Student: The target is bacterial endoribonuclease YbeY.

Target sequence: MKIIIVNEQSDLEIDENLIKNQVEKILEKENIKTDELILYFVNEKTIKDLHNKFFNDPSLTDCISLPIDSITSKESHHILGEVFICPSVAVKYAKKNKLDPHFENTYYIIHSLLHLMGYDDIDKNDRVIMKKKEKEIIEHLKETNLL

Starting minibinder sequence: SQDEMREIYKLARRKVTKALVKNSDSEKYEKVVVEILEEAVKEFEQAIKDAPEEEKEVVKEMKKEQMGELVKLALNLAPKLPTPDFVEKLEGLQ

Computed backbone of the complex, before any changes:
Amino acid sequence: MKIIIVNEQSDLEIDENLIKNQVEKILEKENIKTDELILYFVNEKTIKDLHNKFFNDPSLTDCISLPIDSITSKESHHILGEVFICPSVAVKYAKKNKLDPHFENTYYIIHSLLHLMGYDDIDKNDRVIMKKKEKEIIEHLKETNLL
Amino acid sequence: SQDEMREIYKLARRKVTKALVKNSDSEKYEKVVVEILEEAVKEFEQAIKDAPEEEKEVVKEMKKEQMGELVKLALNLAPKLPTPDFVEKLEGLQ
């Protein structure tokens, strides 16, 4: 599996090797088989532009998930999707709430990956299921010394 | 093959998205995207040439559809209003 990281921001120092290990552990735990995944770390200007272009909404967002191949599809080269994370949002949220910005940024990664896996948080029942899964993944990363 | 056509499309799509993320300057974006799509055309044409004769009509139609989607994506992702030259070049690749 190839995990491509594109870092085009300086609001938070990211550890690409740690993130790759985290993503590998998450996909392994969720039994997701794929050949490729792309993570973009971008500034606020860029994520607002992407939000508007993909969803016709120029408001700031913490992350965007763009699925490519369904988790059930048979592909000779399977691409799970593209994830866009805005670490500036994590830094601002963490500062306001006295939290670790790296933990918040990791949470955005987890949240985005679950969307690529088909989880959704629009309906209340789906949101409960997704939040439960997010907690399970966070605990797994802590148990394996990746968080 | 049809799988090869889909692979070319997915790779080109990723490169266009990456071009936007890496090149916030419209002039650089437009130059890079023209190069990406010109290469995709060459790859599509080679895959069509290599396809079994009974598949050639299907893969030719796939190229037409996939290039249309790539051009639409490239124009939608442009940082600013696309220049007339850019639009003309991309439409000529369809």

Tutor: Each effect rests on a model's assessment of the interface, so structures and outcomes alike are computed, not measured.

Student: In the binder's first helix, Arg14 forms a salt bridge with target Glu36 and rests against Ile38. Does mutating arginine 14 to tyrosine reduce predicted affinity?

Tutor: Yes, it reduces it sharply. The variant has no reliable pose, so I can only infer that a rigid, bulky ring fits poorly where a flexible chain lay.

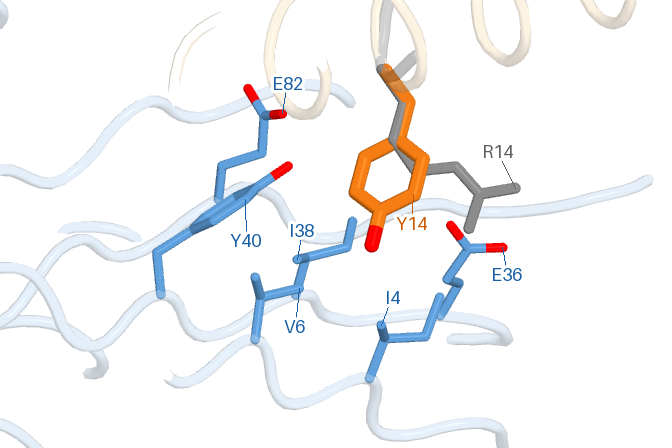
Arginine 14 to tyrosine, overlaid on the starting pose, with the old side chain gray, the new one orange and target residues, including Glu36 and Ile38, blue. The close-ups each come from a single predicted structure, whose polar contacts are dashed; the text follows the consensus of the predictions, so the two can differ.

Student: Pro79, in a binder loop, just grazes target Lys53. What is your best estimate: does proline 79 to tryptophan strengthen, weaken or preserve binding?

Tutor: It weakens it, by this estimate. The model cannot place the variant with confidence. Proline restricts the backbone, so it may help shape this loop.

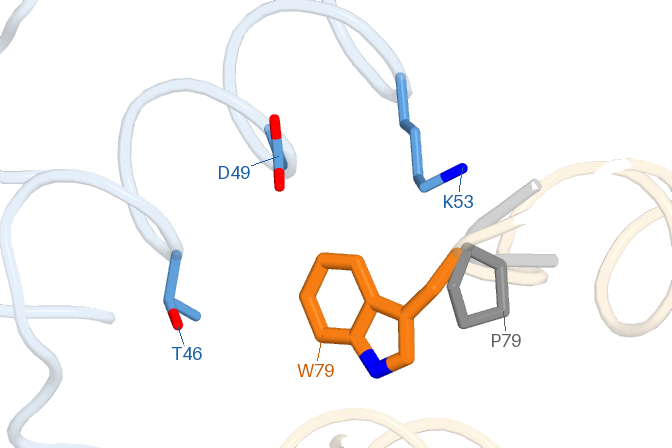
Proline 79 to tryptophan, near target Thr46, Asp49 and Lys53.

Student: Binder Arg13, in the first helix, makes a salt bridge with target Glu82. Up, down or flat: how does arginine 13 to histidine affect predicted binding?

Tutor: Down, and the pose is uncertain. Histidine is shorter and mostly uncharged, so it probably cannot maintain that pairing.

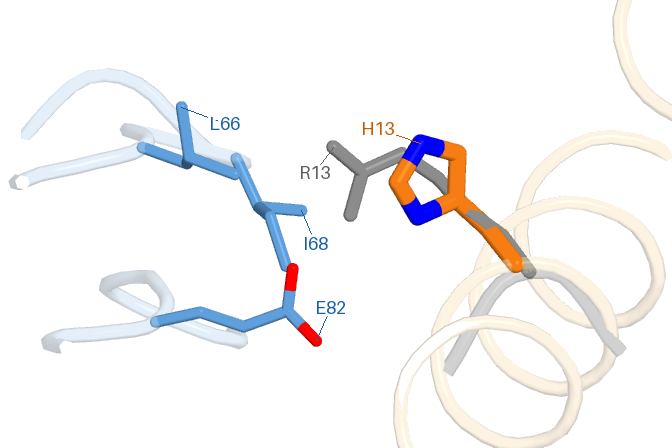
Arginine 13 to histidine, beside target Leu66, Ile68 and Glu82.

Student: Gln46, in the binder's second helix, has no consistent contact with the target. Could glutamine 46 to lysine boost binding?

Tutor: No, predicted binding stays about level. Lysine finds no steady partner either, which probably explains it. The starting design remains the running best.

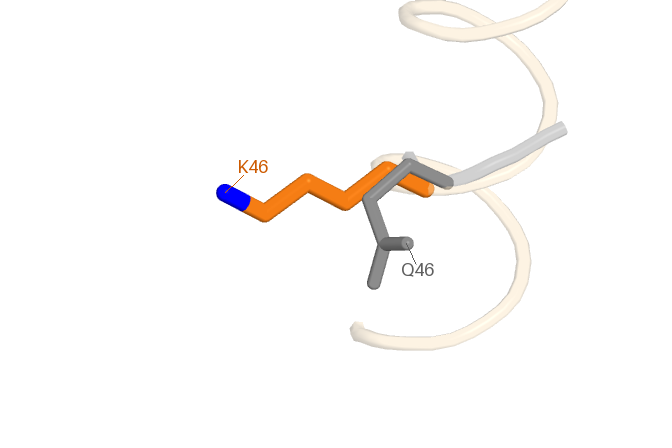
Glutamine 46 to lysine, with no target residue close enough to draw.

Student: Back at binder Pro79, which brushes target Lys53, does proline 79 to glutamate reduce affinity?

Tutor: Yes, predicted affinity falls, and no dependable pose emerges. An acid might seem a natural partner for that lysine, but any attraction apparently fails to make up for losing proline.

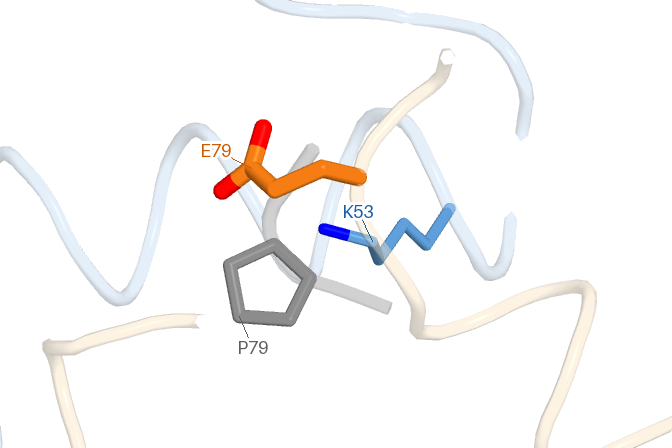
Proline 79 to glutamate, overlaid on the starting pose beside target Lys53.

Student: Leu77, in the binder's third helix, lies against target Lys53 and Phe54. Would you estimate that leucine 77 to phenylalanine strengthens, weakens or preserves binding?

Tutor: It weakens it greatly, by this estimate. There is no trustworthy pose to inspect, but the larger, flat ring may not fit where leucine does.

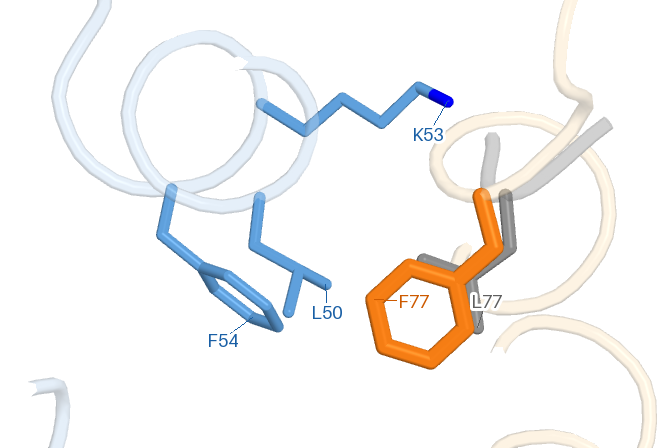
Leucine 77 to phenylalanine, with target Leu50, Lys53 and Phe54.

Student: Up, down or flat: what does proline 79 to glutamine do, at the binder loop's glancing contact with target Lys53?

Tutor: Predicted binding goes down, again without a convincing pose. Aromatic, acidic and neutral polar replacements all do worse, suggesting that proline's backbone constraint is what matters.

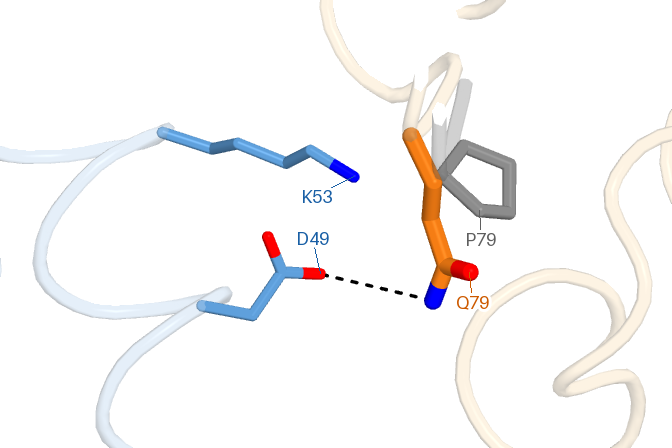
Proline 79 to glutamine, near target Asp49 and Lys53.

Student: Leu20, in the binder's first helix, only skims target Asp49, Leu50 and Lys53. Could leucine 20 to arginine boost binding?

Tutor: Yes, a large boost is predicted, and this variant becomes the running best. Arg20 forms a salt bridge with target Asp49, which probably outweighs the like charge of nearby Lys53. Elsewhere, binder Arg6 gains a salt bridge with target Glu75, while binder Glu7 loses its hydrogen bond to target Ser76.

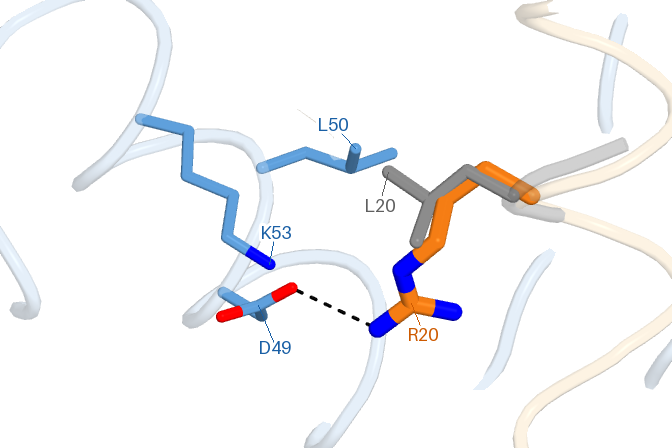
Leucine 20 to arginine, with target Asp49, Leu50 and Lys53.

Student: With Arg20 in place, binder Arg14 touches target Ile4 and Ile38 and pairs with Glu36, but sits near positively charged Lys2. Does arginine 14 to valine reduce affinity?

Tutor: No, it raises predicted affinity, so Val14 joins Arg20 in the running best. Valine gives up the salt bridge but still contacts target Ile38. It plausibly suits this hydrophobic spot by avoiding both arginine's repulsion from target Lys2 and tyrosine's bulk, although the tyrosine variant lacked Arg20.

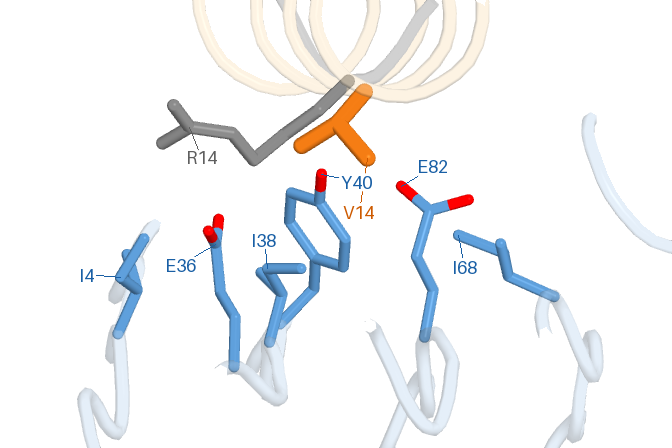
Arginine 14 to valine, near target Ile4, Glu36 and Ile38.

Student: Val21, in the binder's first helix, nestles among target Glu8, Tyr40, Val42 and Phe84. By your estimate, does valine 21 to tryptophan strengthen, weaken or preserve binding?

Tutor: It weakens it severely, by this estimate, and the binder's placement becomes uncertain. A site that closely surrounds valine probably has no room for tryptophan's double ring.

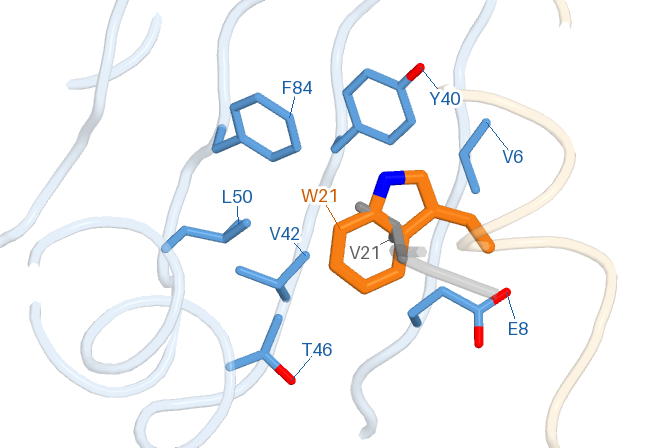
Valine 21 to tryptophan, among target Glu8, Tyr40, Val42 and Phe84.

Student: Leu73, in the binder's third helix, hardly reaches target Phe54. Up, down or flat for leucine 73 to tyrosine?

Tutor: Flat, in the prediction, so it is not carried forward. Tyrosine settles against target Phe54, but binder Leu77 loses its packing against target Lys53, and the two changes may cancel.

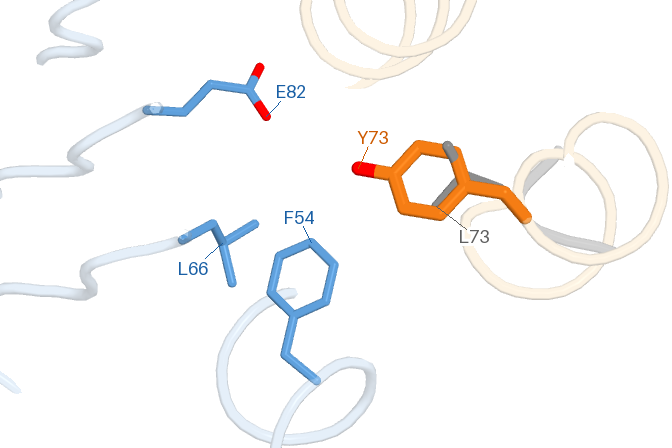
Leucine 73 to tyrosine, with target Phe54, Leu66 and Glu82.

Student: Binder Lys18, in the first helix, lies along target Val6 and Tyr40. Could lysine 18 to threonine boost binding?

Tutor: No, binding is expected to stay level, and Lys18 stays. Threonine hydrogen-bonds to target Tyr40 through both backbone and side chain, apparently an even trade for the lost packing.

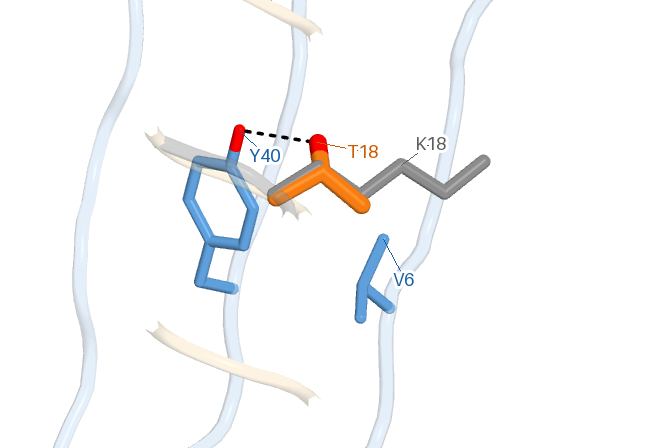
Lysine 18 to threonine, beside target Val6 and Tyr40.

Student: Lys10, in the same binder helix, forms salt bridges with target Asp69 and Glu75, hydrogen-bonds to the backbone of His77, and touches Ile68 and Ile79. Does lysine 10 to leucine reduce affinity?

Tutor: Yes, predicted affinity drops steeply. Leucine keeps only the contact with target Ile68. Binder Arg6 picks up a salt bridge with target Asp69 and leans on Glu75, but that seemingly cannot replace lysine's charged tip in this acidic loop.

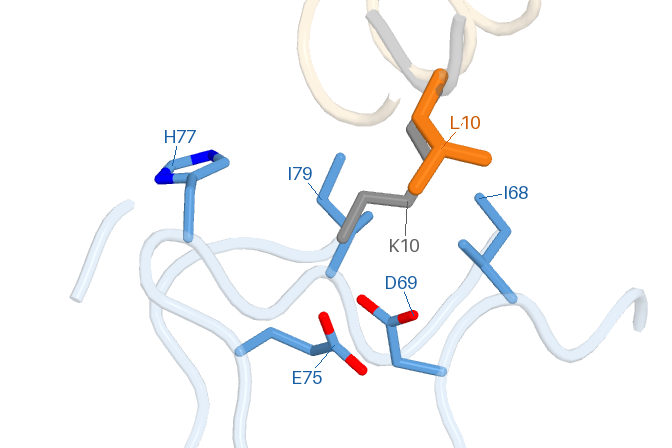
Lysine 10 to leucine, with target Ile68, Asp69, Glu75, His77 and Ile79.

Student: Thr17, also in the binder's first helix, sits against target Tyr40, Glu82 and Phe84. Would you estimate that threonine 17 to tyrosine strengthens, weakens or preserves binding?

Tutor: It weakens it greatly, by this estimate. The ring keeps target Glu82 and Phe84 and reaches Phe54 and Leu66, but leaves Tyr40. Binder Lys10 and Lys22 lose packing against target Ile79 and Glu8, respectively, and binder Asn76 loses its hydrogen bond to target Lys53. The added bulk probably shifts the binder out of position.

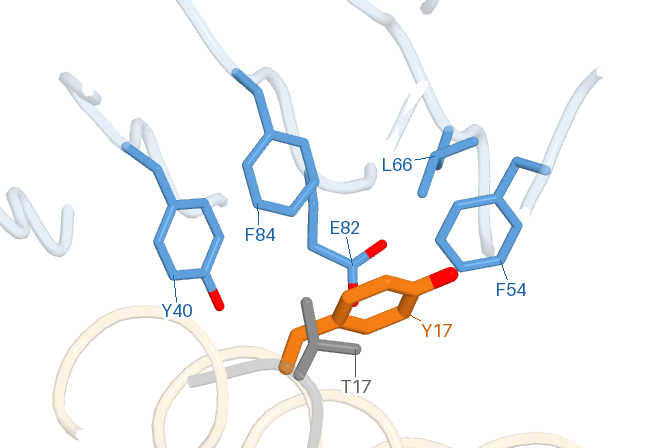
Threonine 17 to tyrosine, among target Tyr40, Phe54, Leu66, Glu82 and Phe84.

Student: Glu45, in the binder's second helix, makes no lasting target contact. Up, down or flat for glutamate 45 to aspartate?

Tutor: Predicted binding is flat, and the running best is unchanged. Aspartate keeps the charge and likewise has no steady partner, so the target presumably meets the same surface.

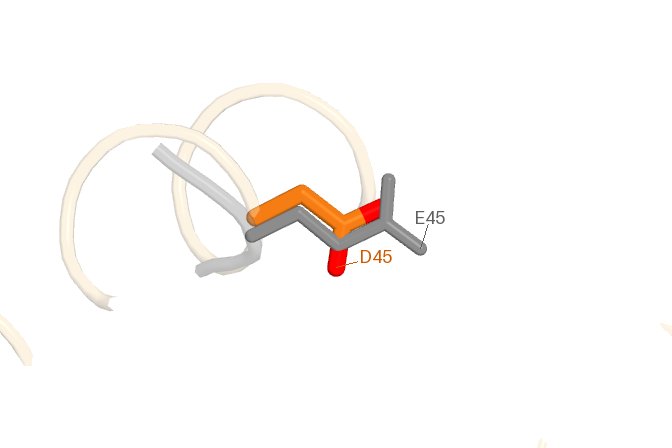
Glutamate 45 to aspartate, with no target residue near enough to show.

Student: In the running best, binder Leu77 contacts target Lys53 and Phe54, and its backbone hydrogen-bonds to that lysine. Could leucine 77 to phenylalanine boost binding alongside Arg20 and Val14?

Tutor: No, it is predicted to reduce binding here too. Phenylalanine touches target Phe54 but loses both interactions with Lys53, and binder Asn76 loses its hydrogen bond to that residue's backbone. The ring may push this end of the helix away.

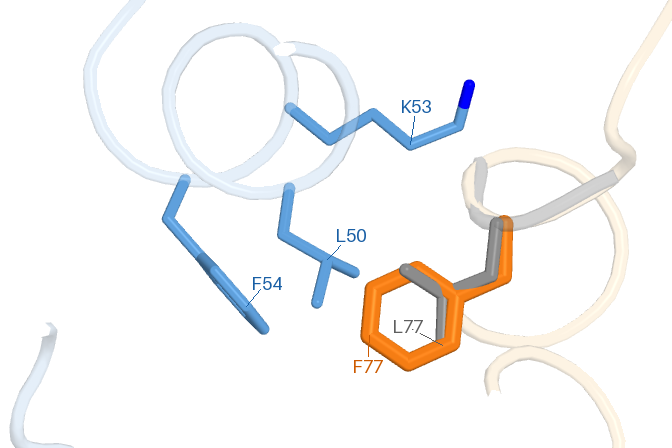
Leucine 77 to phenylalanine, beside target Leu50, Lys53 and Phe54.

Student: Lys22, in the binder's first helix, touches target Val6 and forms a salt bridge with Glu8. Does lysine 22 to leucine reduce affinity?

Tutor: No, it leaves predicted affinity about as is, so Lys22 is retained. Leucine still rests against both target residues, suggesting that the salt bridge adds little.

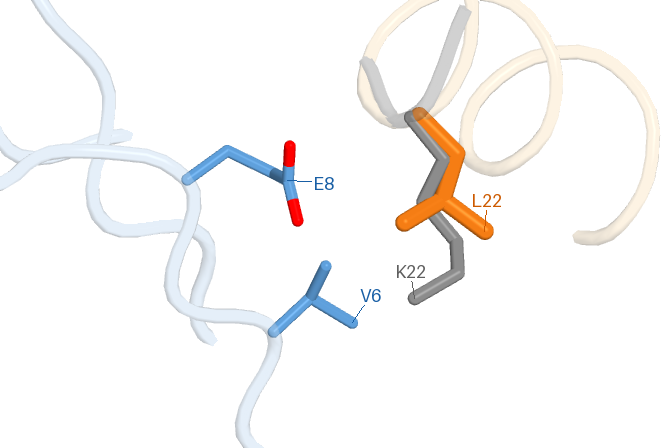
Lysine 22 to leucine, next to target Val6 and Glu8.

Student: Binder Lys10 links target Asp69, Glu75 and the His77 backbone while touching Ile68 and Ile79. What is your estimate for lysine 10 to arginine: stronger, weaker or preserved binding?

Tutor: Much weaker, by this estimate. Arginine keeps both salt bridges and the hydrogen bond, and trades packing against target Ile79 for Glu75, so the contacts do not explain so large a drop. As leucine also does poorly, the site may need lysine's shape as well as its charge.

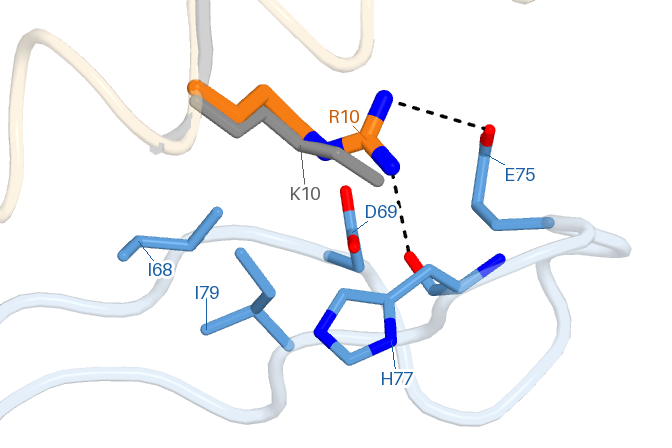
Lysine 10 to arginine, with target Ile68, Asp69, Glu75, His77 and Ile79.

Student: Which variant ranks best overall?

Tutor: The one combining leucine 20 to arginine with arginine 14 to valine. It ranks far above the start, with a confidently predicted interface.

Its sequence is: SQDEMREIYKLARVKVTKARVKNSDSEKYEKVVVEILEEAVKEFEQAIKDAPEEEKEVVKEMKKEQMGELVKLALNLAPKLPTPDFVEKLEGLQ

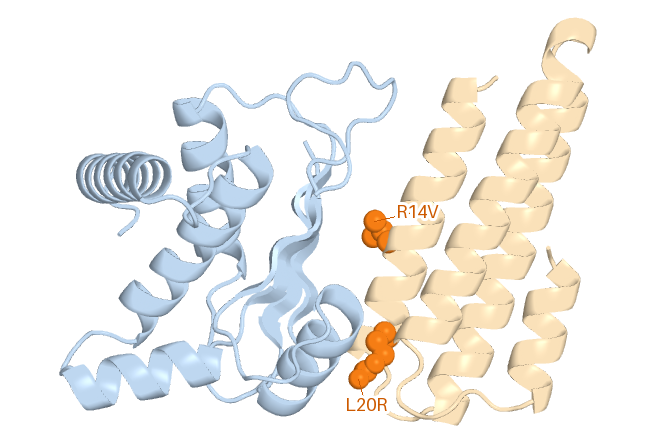
The whole final complex, with the target pale blue, the binder pale orange, and binder Val14 and Arg20 as orange spheres.

Student: What does this target want from a binder?

Tutor: The predictions favor a first helix with positive charges facing the target's acids: Lys10 for Asp69 and Glu75, Arg20 for Asp49, and Arg6 also reaching Glu75. Binder Arg13 is preferred to histidine in the starting design, though its salt bridge is not among the final contacts. Against the target's strands, they favor compact side chains, namely binder Val14, Thr17 and Val21. Binder Asn76, Leu77 and Ala78 hold the target helix around Lys53 and Phe54, with Pro79 probably shaping the adjoining loop.

They disfavor large aromatic rings at binder positions 14, 17, 21 and 77, and replacing Pro79 or Lys10, even when the lysine's charge is kept. The mutations at binder positions 18, 22, 45, 46 and 73 make little predicted difference.